The target is a COI1 F-box domain-containing protein from fabids, possibly a single domain of it.

Target sequence: MVEMVWQQLGVGFAFSLKILNLRLCRTVGDESIVAIAEGCPLLEEWNLALCHGVRIVGWSSIGMNCHKLEKLHVNRCRSLCDGGLLALQNGCKQLSVLYMNGCSRITSTAIELFKCYRSDVTIKEEEKMCIGAYVGI

Starting nanobody, numbered sequentially rather than by an antibody scheme: QVQLQESGGGLVQAGGSLRLSCAASGTTDNIYRMGWYRQAPGKEREFVATIRIFGRINYADSVKGRFTISRDNAKNTVYLQMNSLKPEDTAVYYCAVQLIFVGPKLYWGQGTQVTVSS

Modelled complex:
């Protein structure tokens, strides 16, 4: 359902989308993420906290397609693993803030490697319910 | 190491059809993108068609409406249905794949000859 609507939007006007909040969207999985990442390559901030259906294919697609991403929220993403973090590390070269806590499938080794290779990225543990220019106006 | 096996090439008269297949083996990783490129004698290799893991397709303008790409993810196989073939389609056709973990690197097949006689 979300995937079908998003695929339609991603063809046209969604291409310029810069900010997307999908926090706690239970129906979001790898197919949805691939469609959004491919259709919205100009995303600058994406909240995927508590999106438990996003697995390695989804995370890899973000790394491959979302080169403008500056802020990413992955708090408590149950299926974000070391491979997914590595894909974000290598692909999201504009990333400056990663909101991350409670990702039990990520090893301490992977986190330390991320910090070593991406000392330009600030890791924050707080969770944001709202994101974007309209938050707190 | 991923290995690619193309099949289905051959000689066909103009207006005819051929179906190319390419099976990928030697990997347990998901294949993000599979595609076809071609190289005519004396020319540079050119893009023909590509299909991504969830079905997004791109075609070269020269083949739109005549060629159809598809994939079977369970078999790691990509197909190219080529209809209304023209002598200008004569080339060696190469299968190419991109693995999800390896970044932008393409792995290439050995190629299969397609010859379209007038």
């Amino acid at each position: 359902m979300v995937e079908m609507v998003w695929q339609q939007l991603g063809v046209g006007f969604a291409f310029s989308l810069k900010i997307l909040n999908l926090r706690l969207c239970r129906t979001v999985g790898d197919e949805s993420i691939v469609a959004i990442a491919e259709g919205c390559p100009l995303l600058e901030e994406w909240n995927l906290a508590l999106c438990h259906g996003v697995r390695i294919v989804g995370w890899s697609s973000i790394g491959m397609n979302c080169h403008k991403l500056e802020k990413l929220h992955v708090n408590r993403c149950r299926s974000l693993c070391d491979g997914g973090l590595l894909a974000l590390q290598n692909g999201c070269k504009q990333l400056s803030v990663l909101y991350m806590n409670g990702c039990s499938r990520i090893t301490s080794t992977a986190i330390e490697l991320f910090k070593c290779y991406r000392s330009d990225v600030t890791i924050k543990e707080e969770e944001k319910m709202c994101i974007g220019a309209y938050v707190g106006i | 190491q991923v290995q690619l096996q193309e099949s289905g090439g051959g000689l066909v008269q103009a207006g005819g059809s051929l179906r190319l297949s390419c099976a990928a083996s030697g990997t347990t990783d998901n294949i993000y993108r599979m595609g076809w490129y071609r190289q005519a004698p004396g020319k540079e290799r050119e893009f023909v068609a590509t299909i991504r893991i969830f079905g997004r397709i791109n075609y070269a303008d020269s083949v739109k409406g005549r060629f159809t790409i598809s994939r079977d993810n369970a078999k790691n196989t990509v197909y190219l249905q080529m209809n209304s073939l023209k002598p200008e389609d004569t080339a060696v056709y190469y299968c190419a794949v991109q693995l999800i973990f390896v970044g932008p690197k393409l792995y290439w097949g050995q190629g299969t000859q397609v010859t379209v006689s007038s």

All structures and binding effects described here come from computation, not experiment.

## Candidate 1: F54G

In the binder's CDR2, Phe54 lies against target residues Asp30, Glu31, Val34 and Val57. Removing its side chain with F54G is predicted to destabilize the complex relative to the starting sequence, which remains the parent. No reliable binding pose emerges, probably because glycine leaves bare the helical surface that the ring covers.

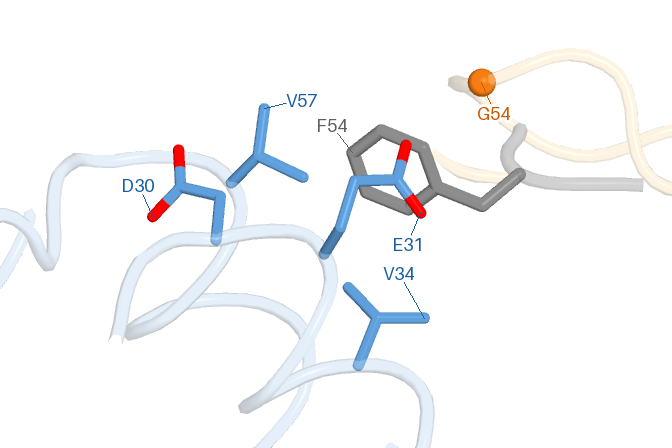
F54G beside target Asp30, Glu31, Val34 and Val57, with the old side chain gray, the new residue orange and the target's residues blue. Here and below, any dashes link polar atoms that lie close in one sampled model; the discussion ignores those that don't recur across predictions.

## Candidate 2: I100N

I100N alters a CDR3 residue that packs against the target's Val57, Ser60 and Met64. The candidate ranks worse than the parent sequence and cannot be placed with confidence. Asparagine is close to isoleucine in size, but its amide is likely a poor partner for valine and methionine, which cannot replace the hydrogen bonds it makes with water.

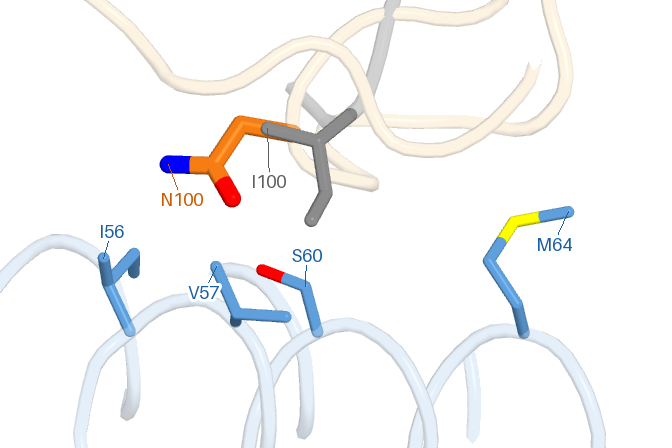
I100N with target Ile56, Val57, Ser60 and Met64.

## Candidate 3: Y32R and F54S

Tyr32, in CDR1, hydrogen-bonds to target Glu38 and Asn65 while resting on Met64. Here Y32R is combined with F54S, at the ring that covers target Val34 and its neighbors. The pair is predicted to destabilize the complex, and the pose becomes uncertain. Losing two aromatic contacts is a plausible cause, though their shares cannot be separated.

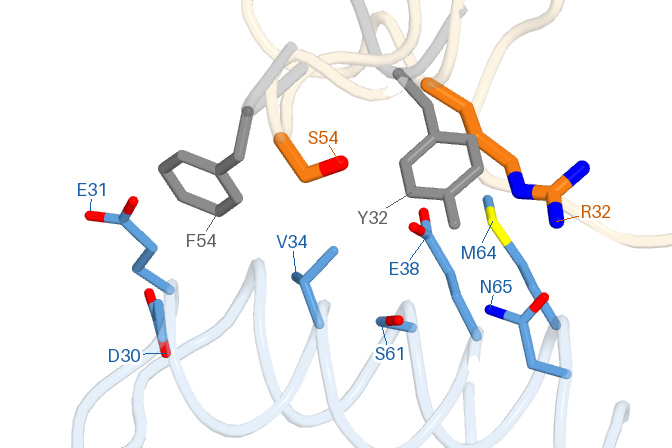
Y32R and F54S, laid onto the earlier design's pose, with target Asp30, Glu31, Val34, Glu38, Met64 and Asn65.

## Candidate 4: N30S and R52F

N30S shortens a CDR1 residue touching target Val57, and R52F replaces a CDR2 arginine that packs against Glu38 and forms a salt bridge with it. This candidate ranks worse, with no dependable pose. A bulky nonpolar ring may sit badly beside a carboxylate, but the serine could also contribute.

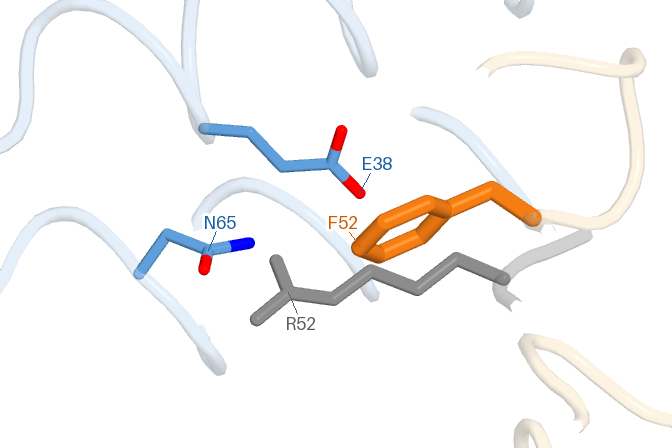
R52F near target Glu38 and Asn65.

## Candidate 5: Y32T

Y32T exchanges the tyrosine that reaches target Glu38, Met64 and Asn65 for a smaller hydroxyl-bearing residue. The mutation is predicted to destabilize the complex, and the binder's placement is unresolved. Threonine holds its hydroxyl close to the backbone, presumably too far from tyrosine's partners.

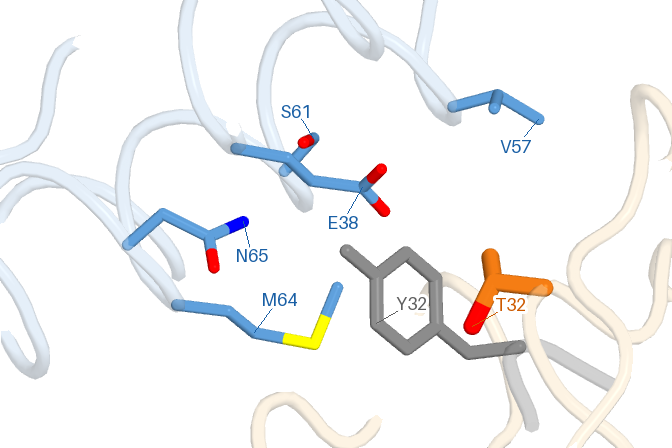
Y32T with target Glu38, Val57, Ser61, Met64 and Asn65.

## Candidate 6: I53F and R56K

Both mutations fall in CDR2, where Ile53 contacts target Val57 and Arg56 lies along Glu38, forming a salt bridge. Together, I53F and R56K rank worse and yield no trustworthy pose. Hydrophobicity and charge are preserved, so shape may matter: the ring could crowd Val57, or lysine could pair less well with Glu38.

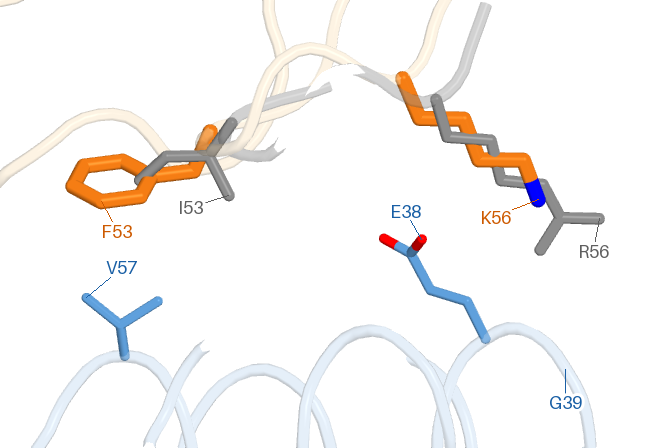
I53F and R56K with target Glu38, Gly39 and Val57.

## Candidate 7: I100P and F101W

In CDR3, Ile100 meets target Val57, Ser60 and Met64, while Phe101 rests on Ile56 and Gly83. Introducing I100P with F101W is predicted to destabilize the complex. No convincing pose is found. Proline may distort the loop, or tryptophan may be too large for its site; the candidate does not distinguish these explanations.

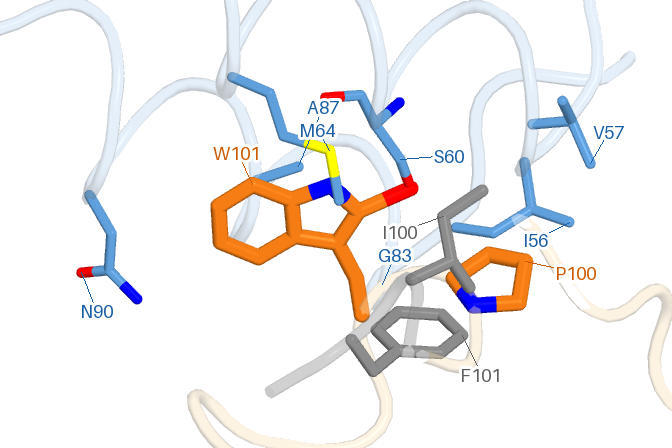
I100P and F101W with target Ile56, Val57, Ser60, Met64 and Gly83.

## Candidate 8: Y32V

Y32V puts a small hydrophobic residue in place of the tyrosine that bonds to target Glu38 and Asn65 and covers Met64. It ranks worse than the parent sequence, and its binding mode is unclear. Nonpolar character alone appears insufficient, as valine has neither tyrosine's reach nor its hydroxyl.

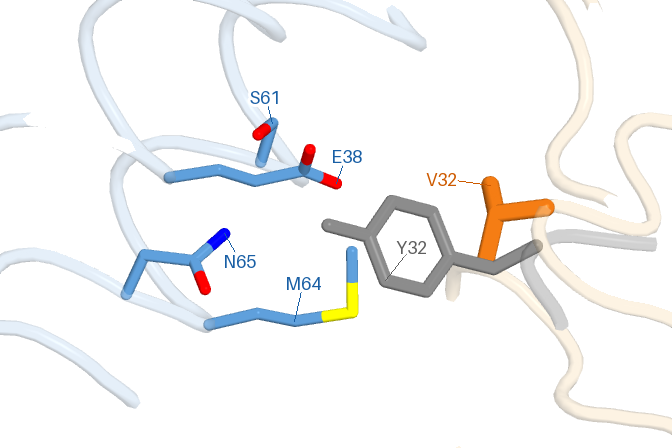
Y32V with target Glu38, Ser61, Met64 and Asn65.

## Candidate 9: I100K

With I100K, lysine replaces the isoleucine seated on target Val57, Ser60 and Met64. The prediction is a less stable complex, without a well-defined pose. Burying a charge with no acidic partner is probably costly, consistent with the result for polar asparagine.

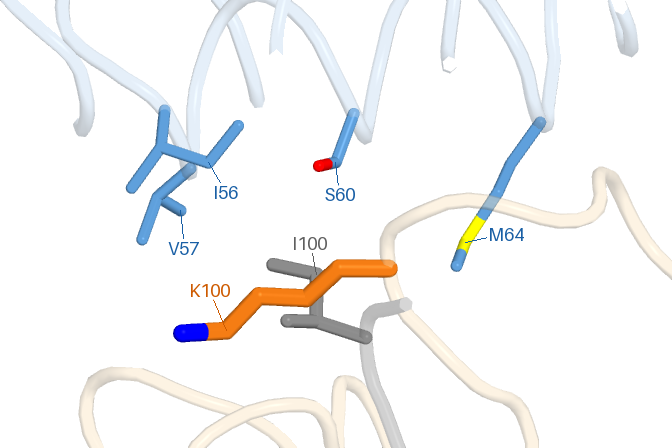
I100K with target Ile56, Val57, Ser60 and Met64.

## Candidate 10: F101D

F101D substitutes a short acid for the ring touching target Ile56 and Gly83. The candidate ranks about level with the parent sequence and is not adopted. Since it has no reliable pose, contacts cannot explain this tolerance. The result hints that the ring is dispensable, without showing that aspartate fits.

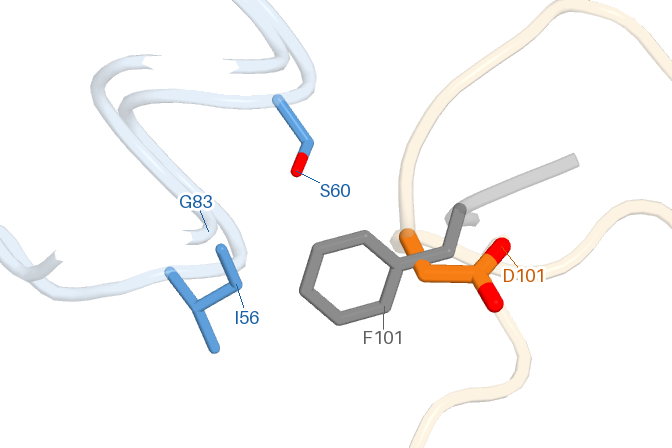
F101D with target Ile56, Ser60 and Gly83.

## Candidate 11: Y32H

Y32H offers another polar ring in place of the tyrosine contacting target Glu38, Met64 and Asn65. It is predicted to destabilize the complex, leaving the pose in doubt. Histidine can form hydrogen bonds, but is shorter and probably cannot reproduce tyrosine's bonding and packing together.

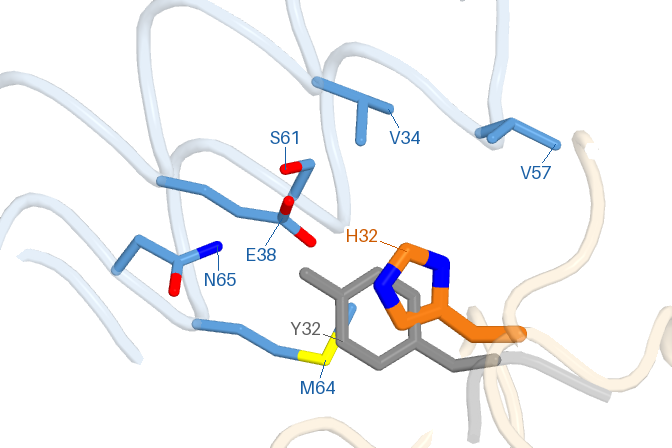
Y32H with target Val34, Glu38, Ser61, Met64 and Asn65.

## Candidate 12: I100L and F101M

I100L and F101M keep CDR3 hydrophobic where Ile100 touches target Val57, Ser60 and Met64 and Phe101 touches Ile56 and Gly83. Predicted stability is essentially unchanged, so the parent sequence stays.

Leu100 retains Val57 and Ser60, and Met101 retains Ile56, but their contacts with Met64 and Gly83 lapse. Elsewhere, the binder's Tyr32 gains packing on Val34 and Ser61, while its Arg56 stops packing on Glu38. These gains and losses may roughly cancel.

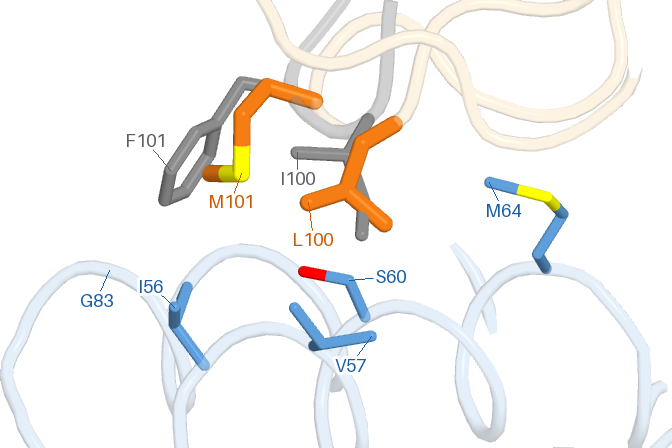
I100L and F101M with target Ile56, Val57, Ser60, Met64 and Gly83.

## Candidate 13: R52S

R52S shortens the CDR2 arginine that packs against target Glu38 and forms a salt bridge with it. The mutation is predicted to stabilize the complex substantially, and this candidate becomes the parent sequence.

Ser52 hydrogen-bonds to Glu38, and the binder's Arg33 now forms a salt bridge with that glutamate and a hydrogen bond to Asn65. Tyr32 gains packing on target Ser61, although Phe54 loses Asp30 and Arg56 loses its salt bridge. A likely interpretation is that the small residue makes room for Arg33, a better-placed partner for Glu38. Bulky phenylalanine, tried in candidate 4, would offer no such room.

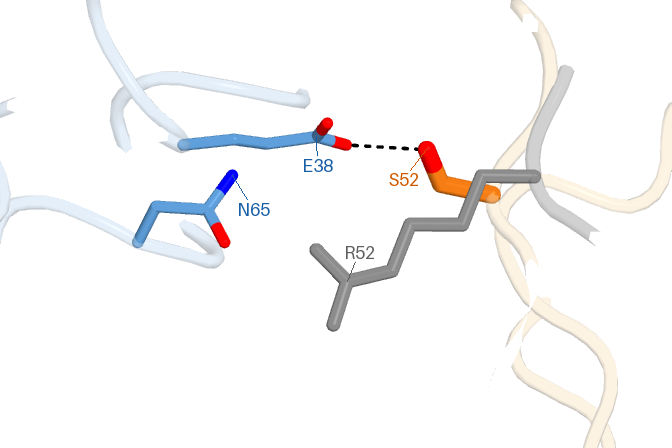
R52S with target Glu38 and Asn65.

## Candidate 14: R33H

In the new parent sequence, Arg33 of CDR1 engages target Glu38 through a salt bridge and Asn65 through a hydrogen bond. R33H ranks far worse. His33 only grazes Glu38, and the binder's Ile100 gains packing on Met64 but loses a backbone hydrogen bond to Ser60. Shorter and mostly uncharged, histidine seems unable to replace arginine, which supports the proposed explanation for R52S.

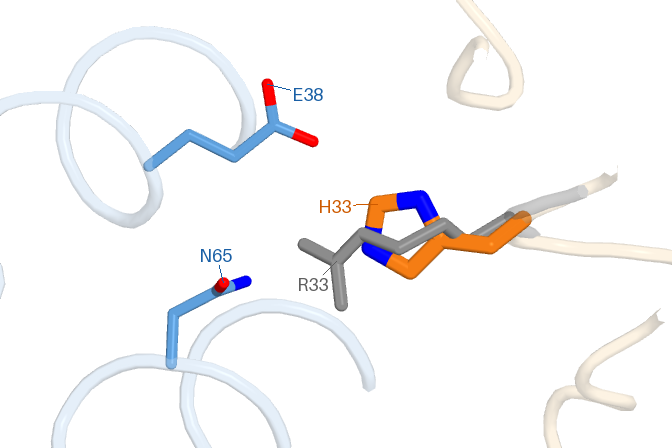
R33H with target Glu38 and Asn65.

## Candidate 15: F101M

F101M is now made alone, in a parent sequence whose Phe101 packs only on target Ile56. The candidate ranks better and is carried forward. Met101 touches the same residue, so the contacts do not explain the gain, though a flexible chain may fit more comfortably than a rigid ring. The neutral result of candidate 12 involved both I100L and Arg52, either of which could have masked a benefit.

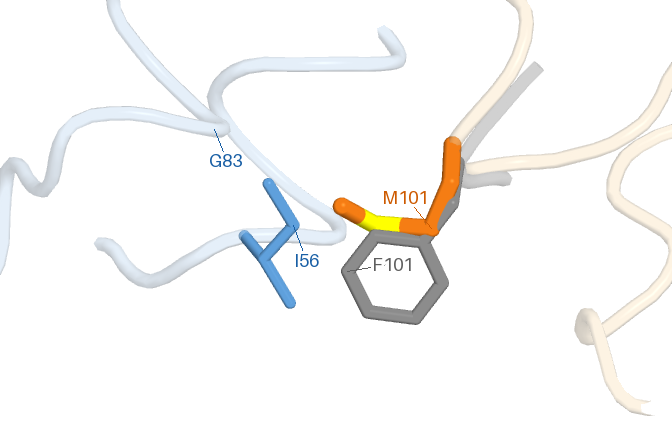
F101M with target Ile56 and Gly83.

## Candidate 16: L106D

Leu106 belongs to CDR3 but has no persistent contact with the target. L106D leaves the ranking about where it was and is not retained. Aspartate likewise makes no lasting contact, suggesting that this position contributes little to the interface.

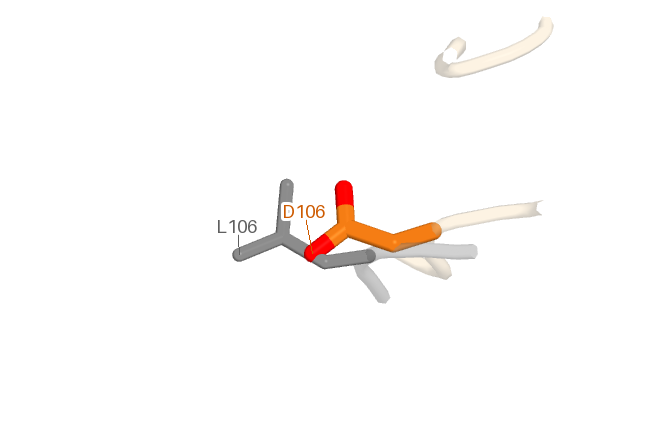
L106D, with no target residue close enough to be drawn.

## Candidate 17: Y32W

At this stage Tyr32 packs on target Val34, Ser61 and Met64 and hydrogen-bonds to Glu38 and Asn65. Y32W is predicted to destabilize the complex severely, and no credible pose remains. Tryptophan is wider and lacks the hydroxyl. Taken with the other substitutions here, this suggests that the site needs tyrosine's particular shape and bonding geometry.

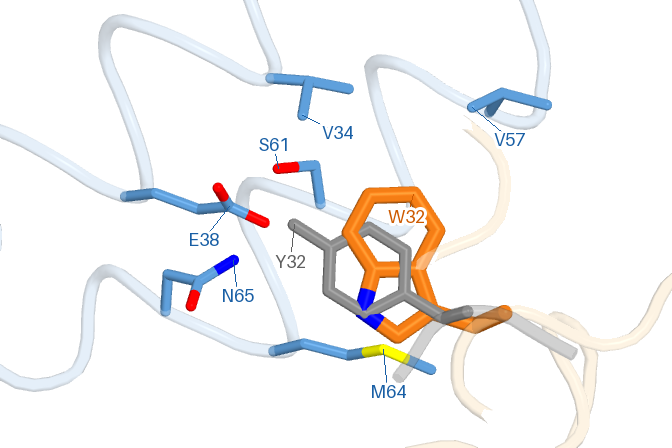
Y32W with target Val34, Glu38, Ser61, Met64 and Asn65.

## Candidate 18: D29F and N30K

D29F and N30K change adjacent CDR1 residues, neither of which steadily contacts the target in the current parent sequence. The pair is predicted to stabilize the complex and is kept.

The new side chains also lack steady contacts, and the differences appear in CDR3. Met101 gains packing on target Gly83 and a backbone hydrogen bond to Ser60, while Ile100 loses its own bond to that serine. The backbone of Val102 now bonds to target Asn90. The effect may be indirect, through loop conformation or overall charge, and cannot be assigned to either mutation.

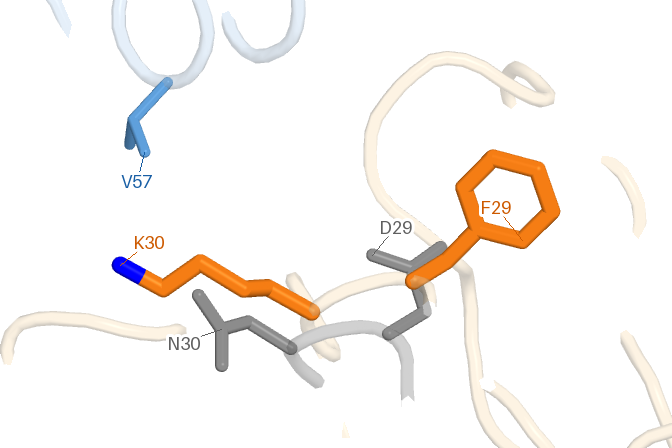
D29F and N30K near target Val57.

## The resulting design

The best design overall carries D29F, N30K, R52S and F101M. It ranks far better than the starting nanobody, and its interface is predicted with confidence.

Final sequence: QVQLQESGGGLVQAGGSLRLSCAASGTTFKIYRMGWYRQAPGKEREFVATISIFGRINYADSVKGRFTISRDNAKNTVYLQMNSLKPEDTAVYYCAVQLIMVGPKLYWGQGTQVTVSS

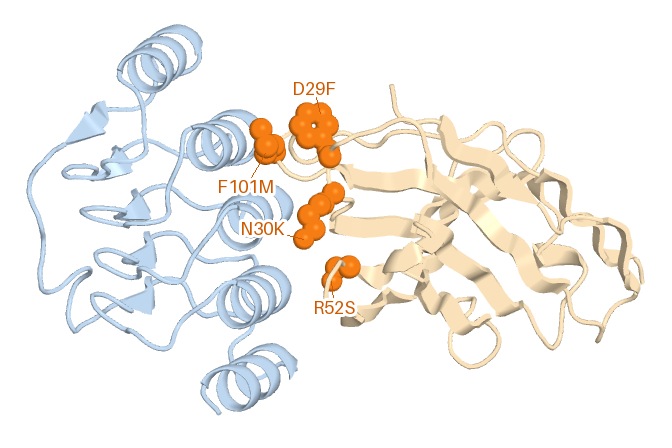
The final complex, with the target pale blue, the binder pale orange and side chains that differ from the start as orange spheres.

## What the target favors

The predictions favor a polar network around target Glu38 and Asn65. The binder's Tyr32 and Arg33 each engage both residues, with Tyr32 also covering Ser61 and Met64. Position 52 is best small and able to hydrogen-bond, apparently leaving Arg33 access to Glu38, against which Arg56 also packs.

Beside this network, the favored contacts are largely hydrophobic. Phe54 spans target Asp30, Glu31, Val34 and Val57, Ile53 meets Val57, and Ile100 covers Ile56, Val57 and Ser60. Position 101 is more tolerant but does best with methionine, packed on Ile56 and Gly83. Backbone hydrogen bonds from Met101 to Ser60 and Asn90, and from Val102 to Asn90, hold CDR3 in the model, while the binder's Gln98 and Pro104 touch Met64 and Gly91, respectively.

The predictions argue against replacing Tyr32, shortening Arg33, stripping the ring from position 54, placing bulk at 52, or putting polar or charged side chains at 100. They also caution against keeping a salt bridge for its own sake, since on this target the arginine's position appears to matter more than its mere presence.